# Mutating a minibinder against phenylglyoxylate dehydrogenase subunit gamma

The target is NADH-dependent phenylglyoxylate dehydrogenase subunit gamma from Aromatoleum evansii.

Target sequence: MYEVRFHGRGGQGSVMASGMLAAAMVEEGKYAVSIPSFGFERRGAPVVSFLRMSDREIRQLTNIYQPDCIVCVDPTLTKSVDIFAGMKAGGTLVQATHHPLSELALPDCVSTVGLLDAVKIALEIFKRPITNTLMLGAFAKTTGVVSLESLKRALEDSEFRDAGLAQNMTALERGYAEVAVHHIERRAAA

Starting binder sequence: GAARRRIKNERLFLGVAQAAAYIAEQVRGNPELARQAGKFIHLQMKAIFGRGLRPSTVERLVRFLRERNLDLAEALEEVAREDRQ

Predicted starting complex, target first:
């Protein structure tokens, strides 16, 4: 079982992103359950969504309180939201940010970090800060739990196919290629 | 081929139905929240199935939900009807 919690703001497409990731997991012969966040209708408000994936049928349907991976698609959320709440030890963070690793305050539970200046790249591709597809590419590279090719196939079938498909395909590829992946070493006490 | 695609589509539907069943419990007794949830479930189906989302697939989920939360089932049915127009 691999459990992912997505953090973003209303209007940033986190439901669409988690849905495409679920479809990509099934393209690889796995099972996935995506639970969208609802009850927050205000644009700009913090929102979460959840994704479970497994080699076996998923019977656990509750919210994800102890994620293996956090994907934060908005660089401003960490100032007001504890995105790390309940995260498992040895967890993975995929974060939209222009800050280098040395400037981030990461809890001890984070062992792998994927950093991408997704807003900058989104402005280059779309002229708007549309980061969700970029962050899916970064997720694939950082975690290895889904292939870039499976994400491309899911994207071709999505609502993006008719408008902006080429731009979103570029975003997916750049997110995968440009994410800076760090493995945090923790030394045993001598 | 066609057998693999059918297995894929069944697996996608299983995931969506499981999520919808969980949501049905979370919104029980709250018609306004059920209406919001219906919109999100429909958006999720569009994200997961993409352009291959057929009206019969949505209707199948509506039937599944009628046995669990009528307000949610009606909300999903209404959103799907509006989208086809």
């Amino acid at each position: 079982m691999y459990e992912v919690r997505f953090h973003g703001r209303g209007g940033q497409g986190s439901v669409m992103a988690s849905g495409m990731l679920a479809a990509a997991m099934v393209e690889e012969g796995k099972y996935a359950v995506s639970i969208p966040s609802f009850g927050f209708e205000r644009r700009g408000a913090p929102v979460v969504s959840f994704l479970r994936m497994s080699d076996r049928e998923i019977r656990q349907l509750t919210n994800i309180y102890q994620p293996d991976c956090i994907v934060c698609v908005d660089p401003t959320l960490t100032k007001s939201v504890d995105i790390f709440a309940g995260m498992k030890a040895g967890g993975t963070l995929v974060q939209a940010t222009h800050h280098p690793l040395s400037e981030l305050a990461l809890p001890d539970c984070v062992s792998t970090v994927g950093l991408l200046d997704a807003v900058k790249i989104a402005l280059e591709i779309f002229k708007r800060p549309i980061t969700n597809t970029l962050m899916l590419g970064a997720f694939a590279k950082t975690t290895g739990v889904v292939s870039l090719e499976s994400l491309k196939r899911a994207l071709e079938d999505s609502e993006f196919r008719d408008a902006g498909l080429a731009q979103n395909m570029t975003a997916l590829e750049r997110g995968y290629a440009e994410v800076a992946v760090h493995h945090i070493e923790r030394r045993a006490a001598a | 081929g066609a057998a693999r695609r059918r297995i894929k589509n069944e697996r996608l539907f299983l995931g969506v139905a499981q999520a919808a069943a969980y949501i049905a419990e979370q919104v029980r007794g709250n018609p306004e929240l059920a209406r919001q949830a219906g919109k999100f479930i429909h958006l999720q189906m569009k994200a997961i199935f993409g352009r291959g989302l057929r009206p019969s697939t949505v209707e199948r989920l509506v039937r599944f939900l009628r046995e669990r939360n009528l307000d949610l089932a009606e909300a999903l049915e209404e959103v799907a009807r509006e989208d086809r127009q």

All structures and binding effects described here come from prediction, not measurement.

## Step 1: valine 16 to isoleucine, alanine 17 to arginine, isoleucine 48 to alanine, glycine 50 to arginine

Modeling suggests that, with these four mutations, the binder roughly retains its affinity. Binder Arg50 reaches target Met20 and Phe160, which glycine could not, while the shortened side chain at 48 now only grazes target Gly19. Binder positions 16 and 17 make no lasting contact before or after. Gains and losses may cancel, and the starting design stays.

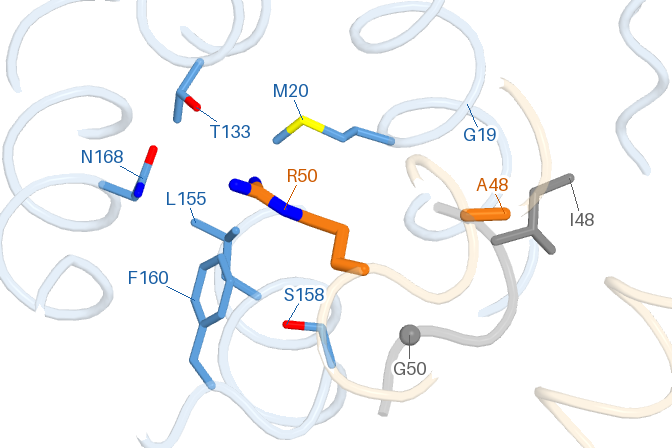
Glycine 50 to arginine and isoleucine 48 to alanine near target Gly19, Met20 and Phe160, with old side chains gray, new ones orange and target residues blue. Dashes in these pictures mark polar contacts in a single prediction; the discussion ignores those that don't recur across predictions.

## Step 2: valine 27 to tryptophan, alanine 47 to threonine, isoleucine 48 to valine

These mutations likely make the binder neither tighter nor looser than the starting design. Binder Trp27 meets target Phe38 as valine did. In the binder's second helix, Thr47 adds target Met20, but Val48 only skims target Gly19. This looks like another even trade, and none of it is kept.

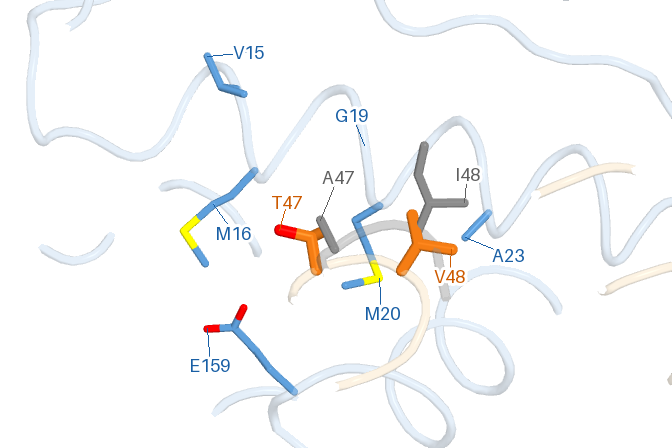
Alanine 47 to threonine and isoleucine 48 to valine, with target Met16, Gly19 and Met20.

## Step 3: phenylalanine 40 to tryptophan, lysine 46 to tyrosine

With this pair, the binder is expected to bind about as strongly. Its larger ring at 40 keeps target Pro36 and exchanges target Phe38 for Val15, Ile35 and the target's own Phe40. Binder Tyr46 hardly reaches target Glu159, where lysine rested. Broader aromatic contact brings no evident net benefit, so the starting design stays.

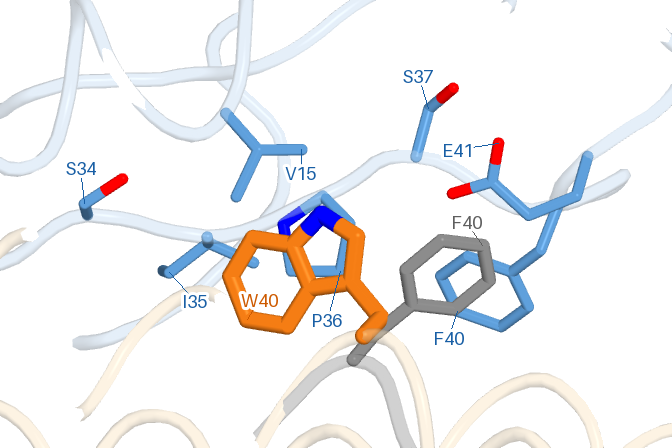
Phenylalanine 40 to tryptophan, with target Val15, Ile35, Pro36 and Phe40.

## Step 4: lysine 8 to valine, glutamine 44 to isoleucine

Together, these mutations decrease the binder's predicted affinity. Binder Val8 still touches target Val26 but loses lysine's packing and salt bridge with target Glu27. Binder Ile44 gives up glutamine's hydrogen bonds to target Ser34 and makes only glancing contact. Polar interactions seem to be lost without enough packing in return, and both mutations are dropped.

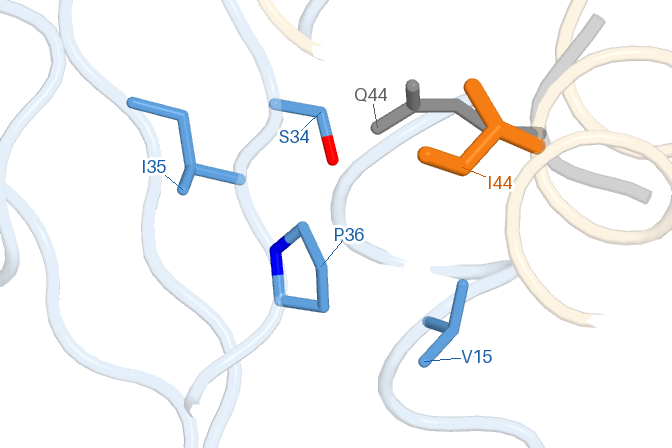
Glutamine 44 to isoleucine, with target Val15, Ser34 and Pro36.

## Step 5: arginine 11 to leucine, isoleucine 48 to glutamine

Modeling suggests that the binder gains affinity with these two mutations. Binder Leu11 preserves packing against target Val26 and Tyr31, though arginine's hydrogen bonds to the target backbone at Gly29 and Lys30 disappear. Binder Gln48 extends along a target helix, touching Ala22 as well as Gly19. That reach may help, but neither mutation is tested alone. Both enter the best design so far.

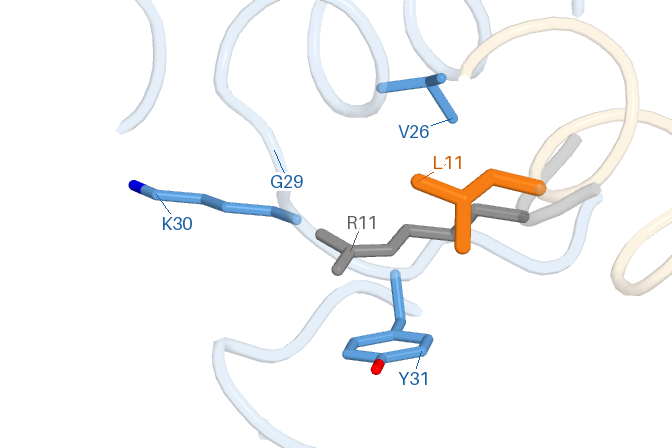
Arginine 11 to leucine, with target Val26, Gly29, Lys30 and Tyr31.

## Step 6: phenylalanine 40 to alanine, glutamine 48 to glutamate

This pair likely makes the binder far looser than the best design so far. Previously, binder Phe40 lay against target Val15 and Pro36, and binder Gln48 against target Gly19 and Ala22. The variant cannot be placed reliably, so contacts cannot show whether the lost ring or the added charge matters. It is set aside.

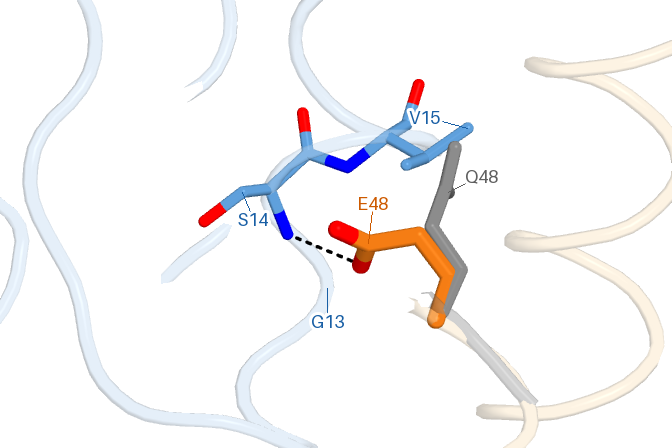
Glutamine 48 to glutamate near target Gly13, Ser14 and Val15, with the previous binder overlaid on the variant's pose.

## Step 7: lysine 8 to isoleucine, leucine 33 to methionine

Given these mutations, the binder is predicted to bind much less strongly. They remove binder Lys8, which formed salt bridges with target Glu27 and Asp157, and binder Leu33, which sat against target Phe38. With no trustworthy arrangement for the new complex, the cause stays open. The step 5 design stands.

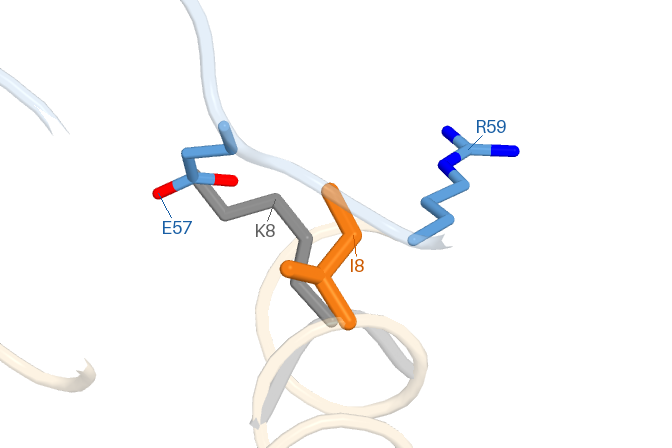
Lysine 8 to isoleucine near target Glu57 and Arg59, with the previous binder overlaid on the variant's pose.

## Step 8: lysine 8 to isoleucine, leucine 11 to arginine, glutamine 44 to leucine

These three mutations greatly increase the binder's predicted affinity. Binder Ile8 packs against target Val26 and Glu27, and although lysine's salt bridges go, binder Arg4 and Arg5 now pair with that glutamate. The restored binder Arg11 hydrogen-bonds to the backbone of target Gly29. Binder Leu44 rests on target Ser34, replacing hydrogen bonds to target Ser18 and Ser34.

Compared with step 4, these nonpolar side chains at 8 and 44 may fit well enough to repay the lost polar contacts. Yet Ile8 also appears in step 7, so its partners evidently matter. All three carry forward.

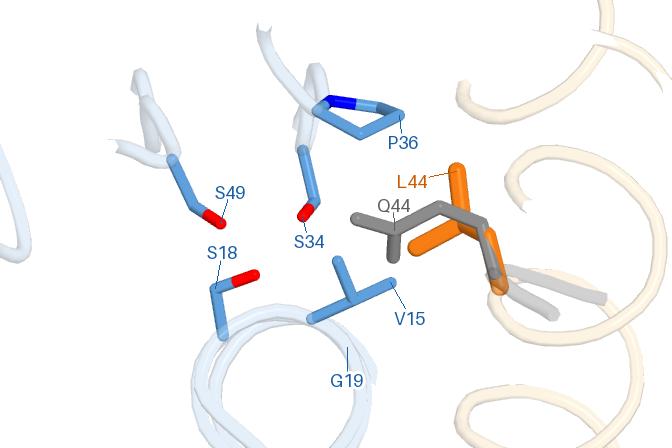
Glutamine 44 to leucine, with target Ser18, Ser34 and Pro36.

## Step 9: glutamine 18 to leucine, phenylalanine 40 to alanine, leucine 43 to valine, glutamine 48 to glutamate

Modeling suggests that the binder gains affinity with this set. Binder Leu18 trades a hydrogen bond to the backbone of target Ile58 for broader packing across target Val33 and Ile58 through Leu61, a patch whose aliphatic side chains plausibly suit leucine. Binder Ala40 retains only target Pro36, binder Val43 keeps target Val15 and Met16, and binder Glu48 touches target Ala22 as well as Gly19.

All four are kept. They include the pair from step 6, showing how much an outcome can depend on the surrounding sequence.

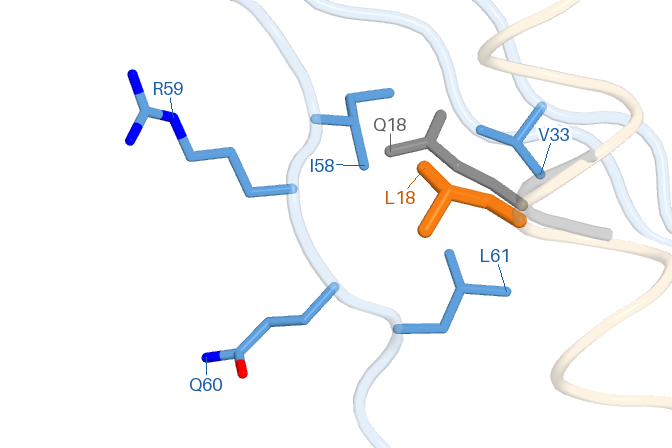
Glutamine 18 to leucine, with target Val33 and Ile58 through Leu61.

## Step 10: isoleucine 8 to tryptophan, glycine 50 to alanine

These mutations likely leave the binder far looser than the best design so far, and its position becomes uncertain. Tryptophan may be too bulky where binder Ile8 met target Val26 and Glu27, or alanine may disturb the binder loop beside target Asp157 and Ser158. Neither is kept.

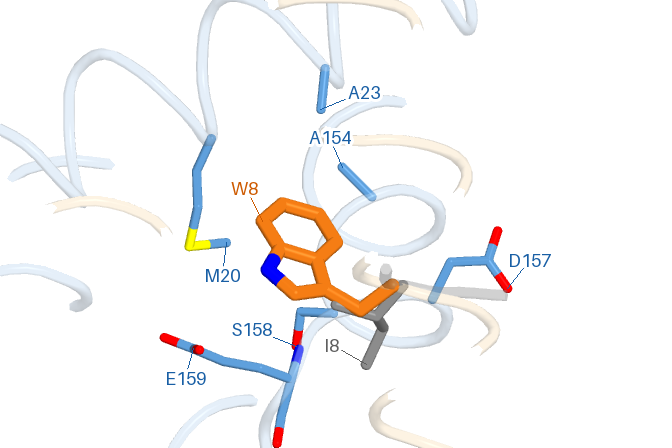
Isoleucine 8 to tryptophan near target Met20, Ala23 and Asp157, with the previous binder overlaid on the variant's pose.

## Step 11: arginine 11 to serine, leucine 33 to glutamate, alanine 40 to aspartate, glycine 50 to histidine

Mutated this way, the binder is expected to bind much less strongly. No dependable complex emerges, so only the old contacts offer clues. Serine is probably too short to replace binder Arg11 against target Val26 and Tyr31, and binder positions 33 and 40 become charged where they faced nonpolar target Phe38 and Pro36. The step 9 design stays.

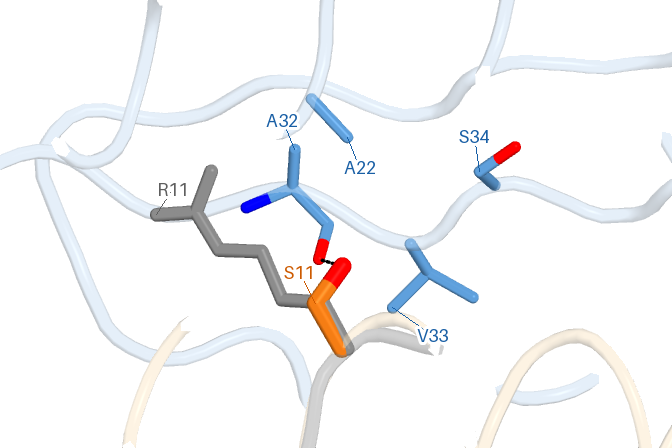
Arginine 11 to serine near target Ala22, Val33 and Ser34, with the previous binder overlaid on the variant's pose.

## Step 12: leucine 18 to methionine, alanine 19 to isoleucine, glutamine 36 to tyrosine, alanine 37 to phenylalanine

This combination sharply decreases the binder's predicted affinity. Binder Met18 keeps only target Leu61 from leucine's patch, and binder Tyr36 touches target Glu41 instead of hydrogen-bonding to the backbone of target Gly39. Binder Ile19 and Phe37 gain contacts, but their bulk may displace neighbors, since binder Tyr22 and Ile23 both lose target Ile35. The variant is dropped.

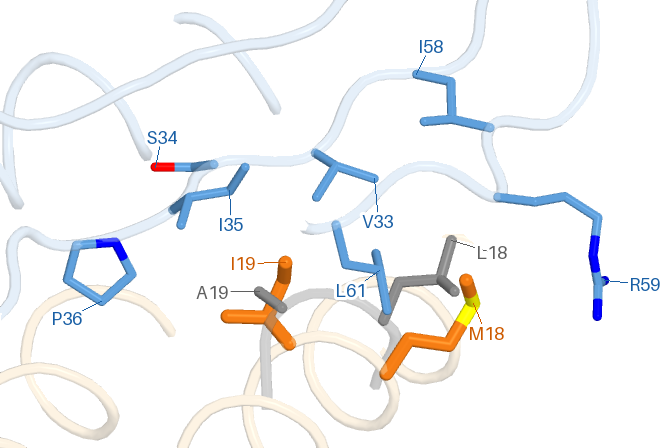
Leucine 18 to methionine and alanine 19 to isoleucine, with target Val33, Ile35 and Leu61.

## Step 13: leucine 44 to glutamate, alanine 47 to serine, glutamate 48 to alanine, valine 58 to leucine

Modeling suggests a large loss of affinity with these mutations. The binder sits differently: its residue 44 leaves target Ser34 and Pro36 for Gly11 and Phe38, its Ser47 loses target Met16 and Gly19, and its Ala48 shifts to target Val15 and Met16. Binder position 58 remains out of steady contact. Added polarity at 44 and 47 may unseat the second helix. Nothing carries forward.

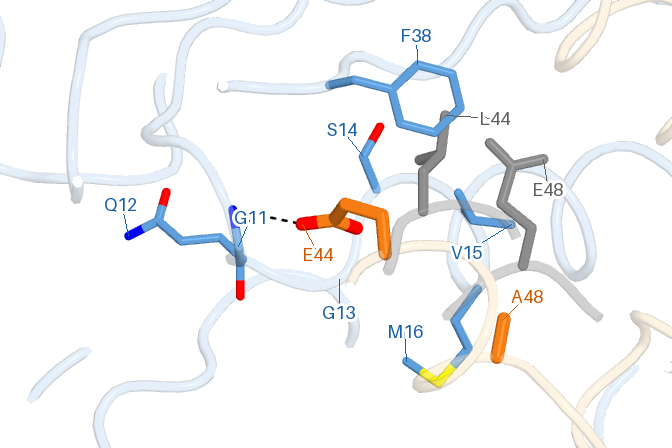
Leucine 44 to glutamate and glutamate 48 to alanine near target Gly11, Val15 and Phe38, with the previous binder overlaid on the variant's pose.

## Step 14: glutamine 36 to methionine, valine 43 to isoleucine, glutamate 48 to lysine

These mutations likely give a far looser binder than the best design so far. Methionine lacks the amide of binder Gln36, which hydrogen-bonded to target Gly39, isoleucine adds bulk beside target Val15 and Met16, and lysine reverses the charge beside target Gly19 and Ala22. Any could contribute, but the modeled placement is too uncertain to tell. None is kept.

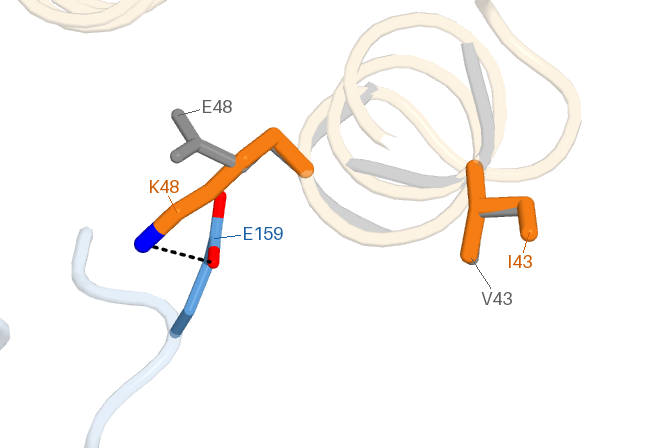
Glutamate 48 to lysine and valine 43 to isoleucine, with target Glu159 and the previous binder overlaid on the variant's pose.

## Step 15: leucine 18 to glutamate, glutamate 48 to glutamine

With these mutations, the binder is predicted to bind about as strongly. Binder Glu18 loses target Gln60 and Leu61 but still lies against Val33, Ile58 and Arg59, perhaps helped by that arginine's positive charge. Binder Gln48 meets target Gly19 and Ala22 as glutamate did. The step 9 design is retained.

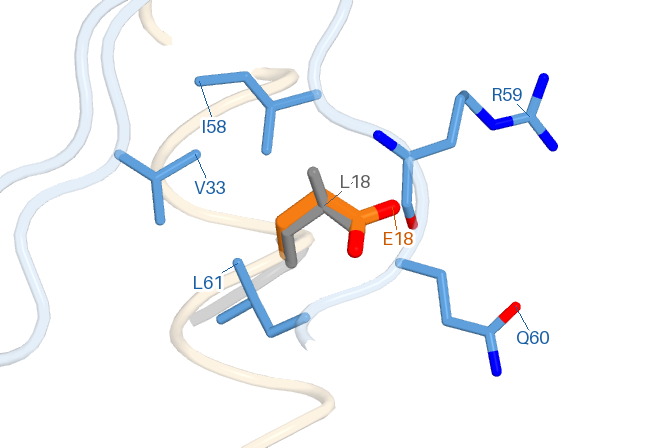
Leucine 18 to glutamate, with target Val33, Ile58 and Arg59.

## What this target wants from a binder

The best design overall comes from step 9, with a confidently modeled interface and far stronger predicted binding than the start.

Final sequence: GAARRRIINERLFLGVALAAAYIAEQVRGNPELARQAGKAIHVLMKAEFGRGLRPSTVERLVRFLRERNLDLAEALEEVAREDRQ

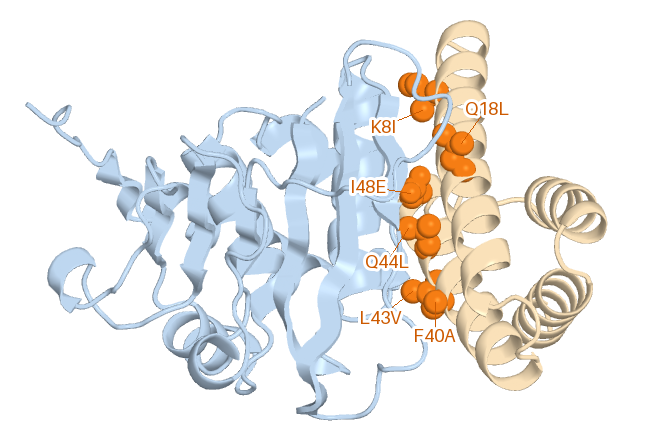
The final complex, with the target pale blue, the binder pale orange and side chains that differ from the start as orange spheres.

On the binder's first helix, the predictions favor Ile8 and Arg11 around target Val26, with nearby arginines engaging target Glu27. Leucine suits binder position 18, against target Val33 and Ile58 through Leu61, although glutamate is tolerated there alongside binder Gln48. Nonpolar binder residues 23, 27, 33 and 37 surround target Phe38.

On the second helix, they favor Gln36 bonding to the target backbone, compact Ala40, Val43 and Ala47 against target Pro36, Val15 and Met16, and Leu44 over target Ser34. Glutamate or glutamine at binder position 48 reaches target Gly19 and Ala22.

They disfavor combinations that put bulky residues at binder positions 8, 19 or 37, acids at 33, 40 or 44, or lysine at 48, and those that replace Gln36. Because every step changes several residues, these preferences are inferences about combinations and may shift in another sequence.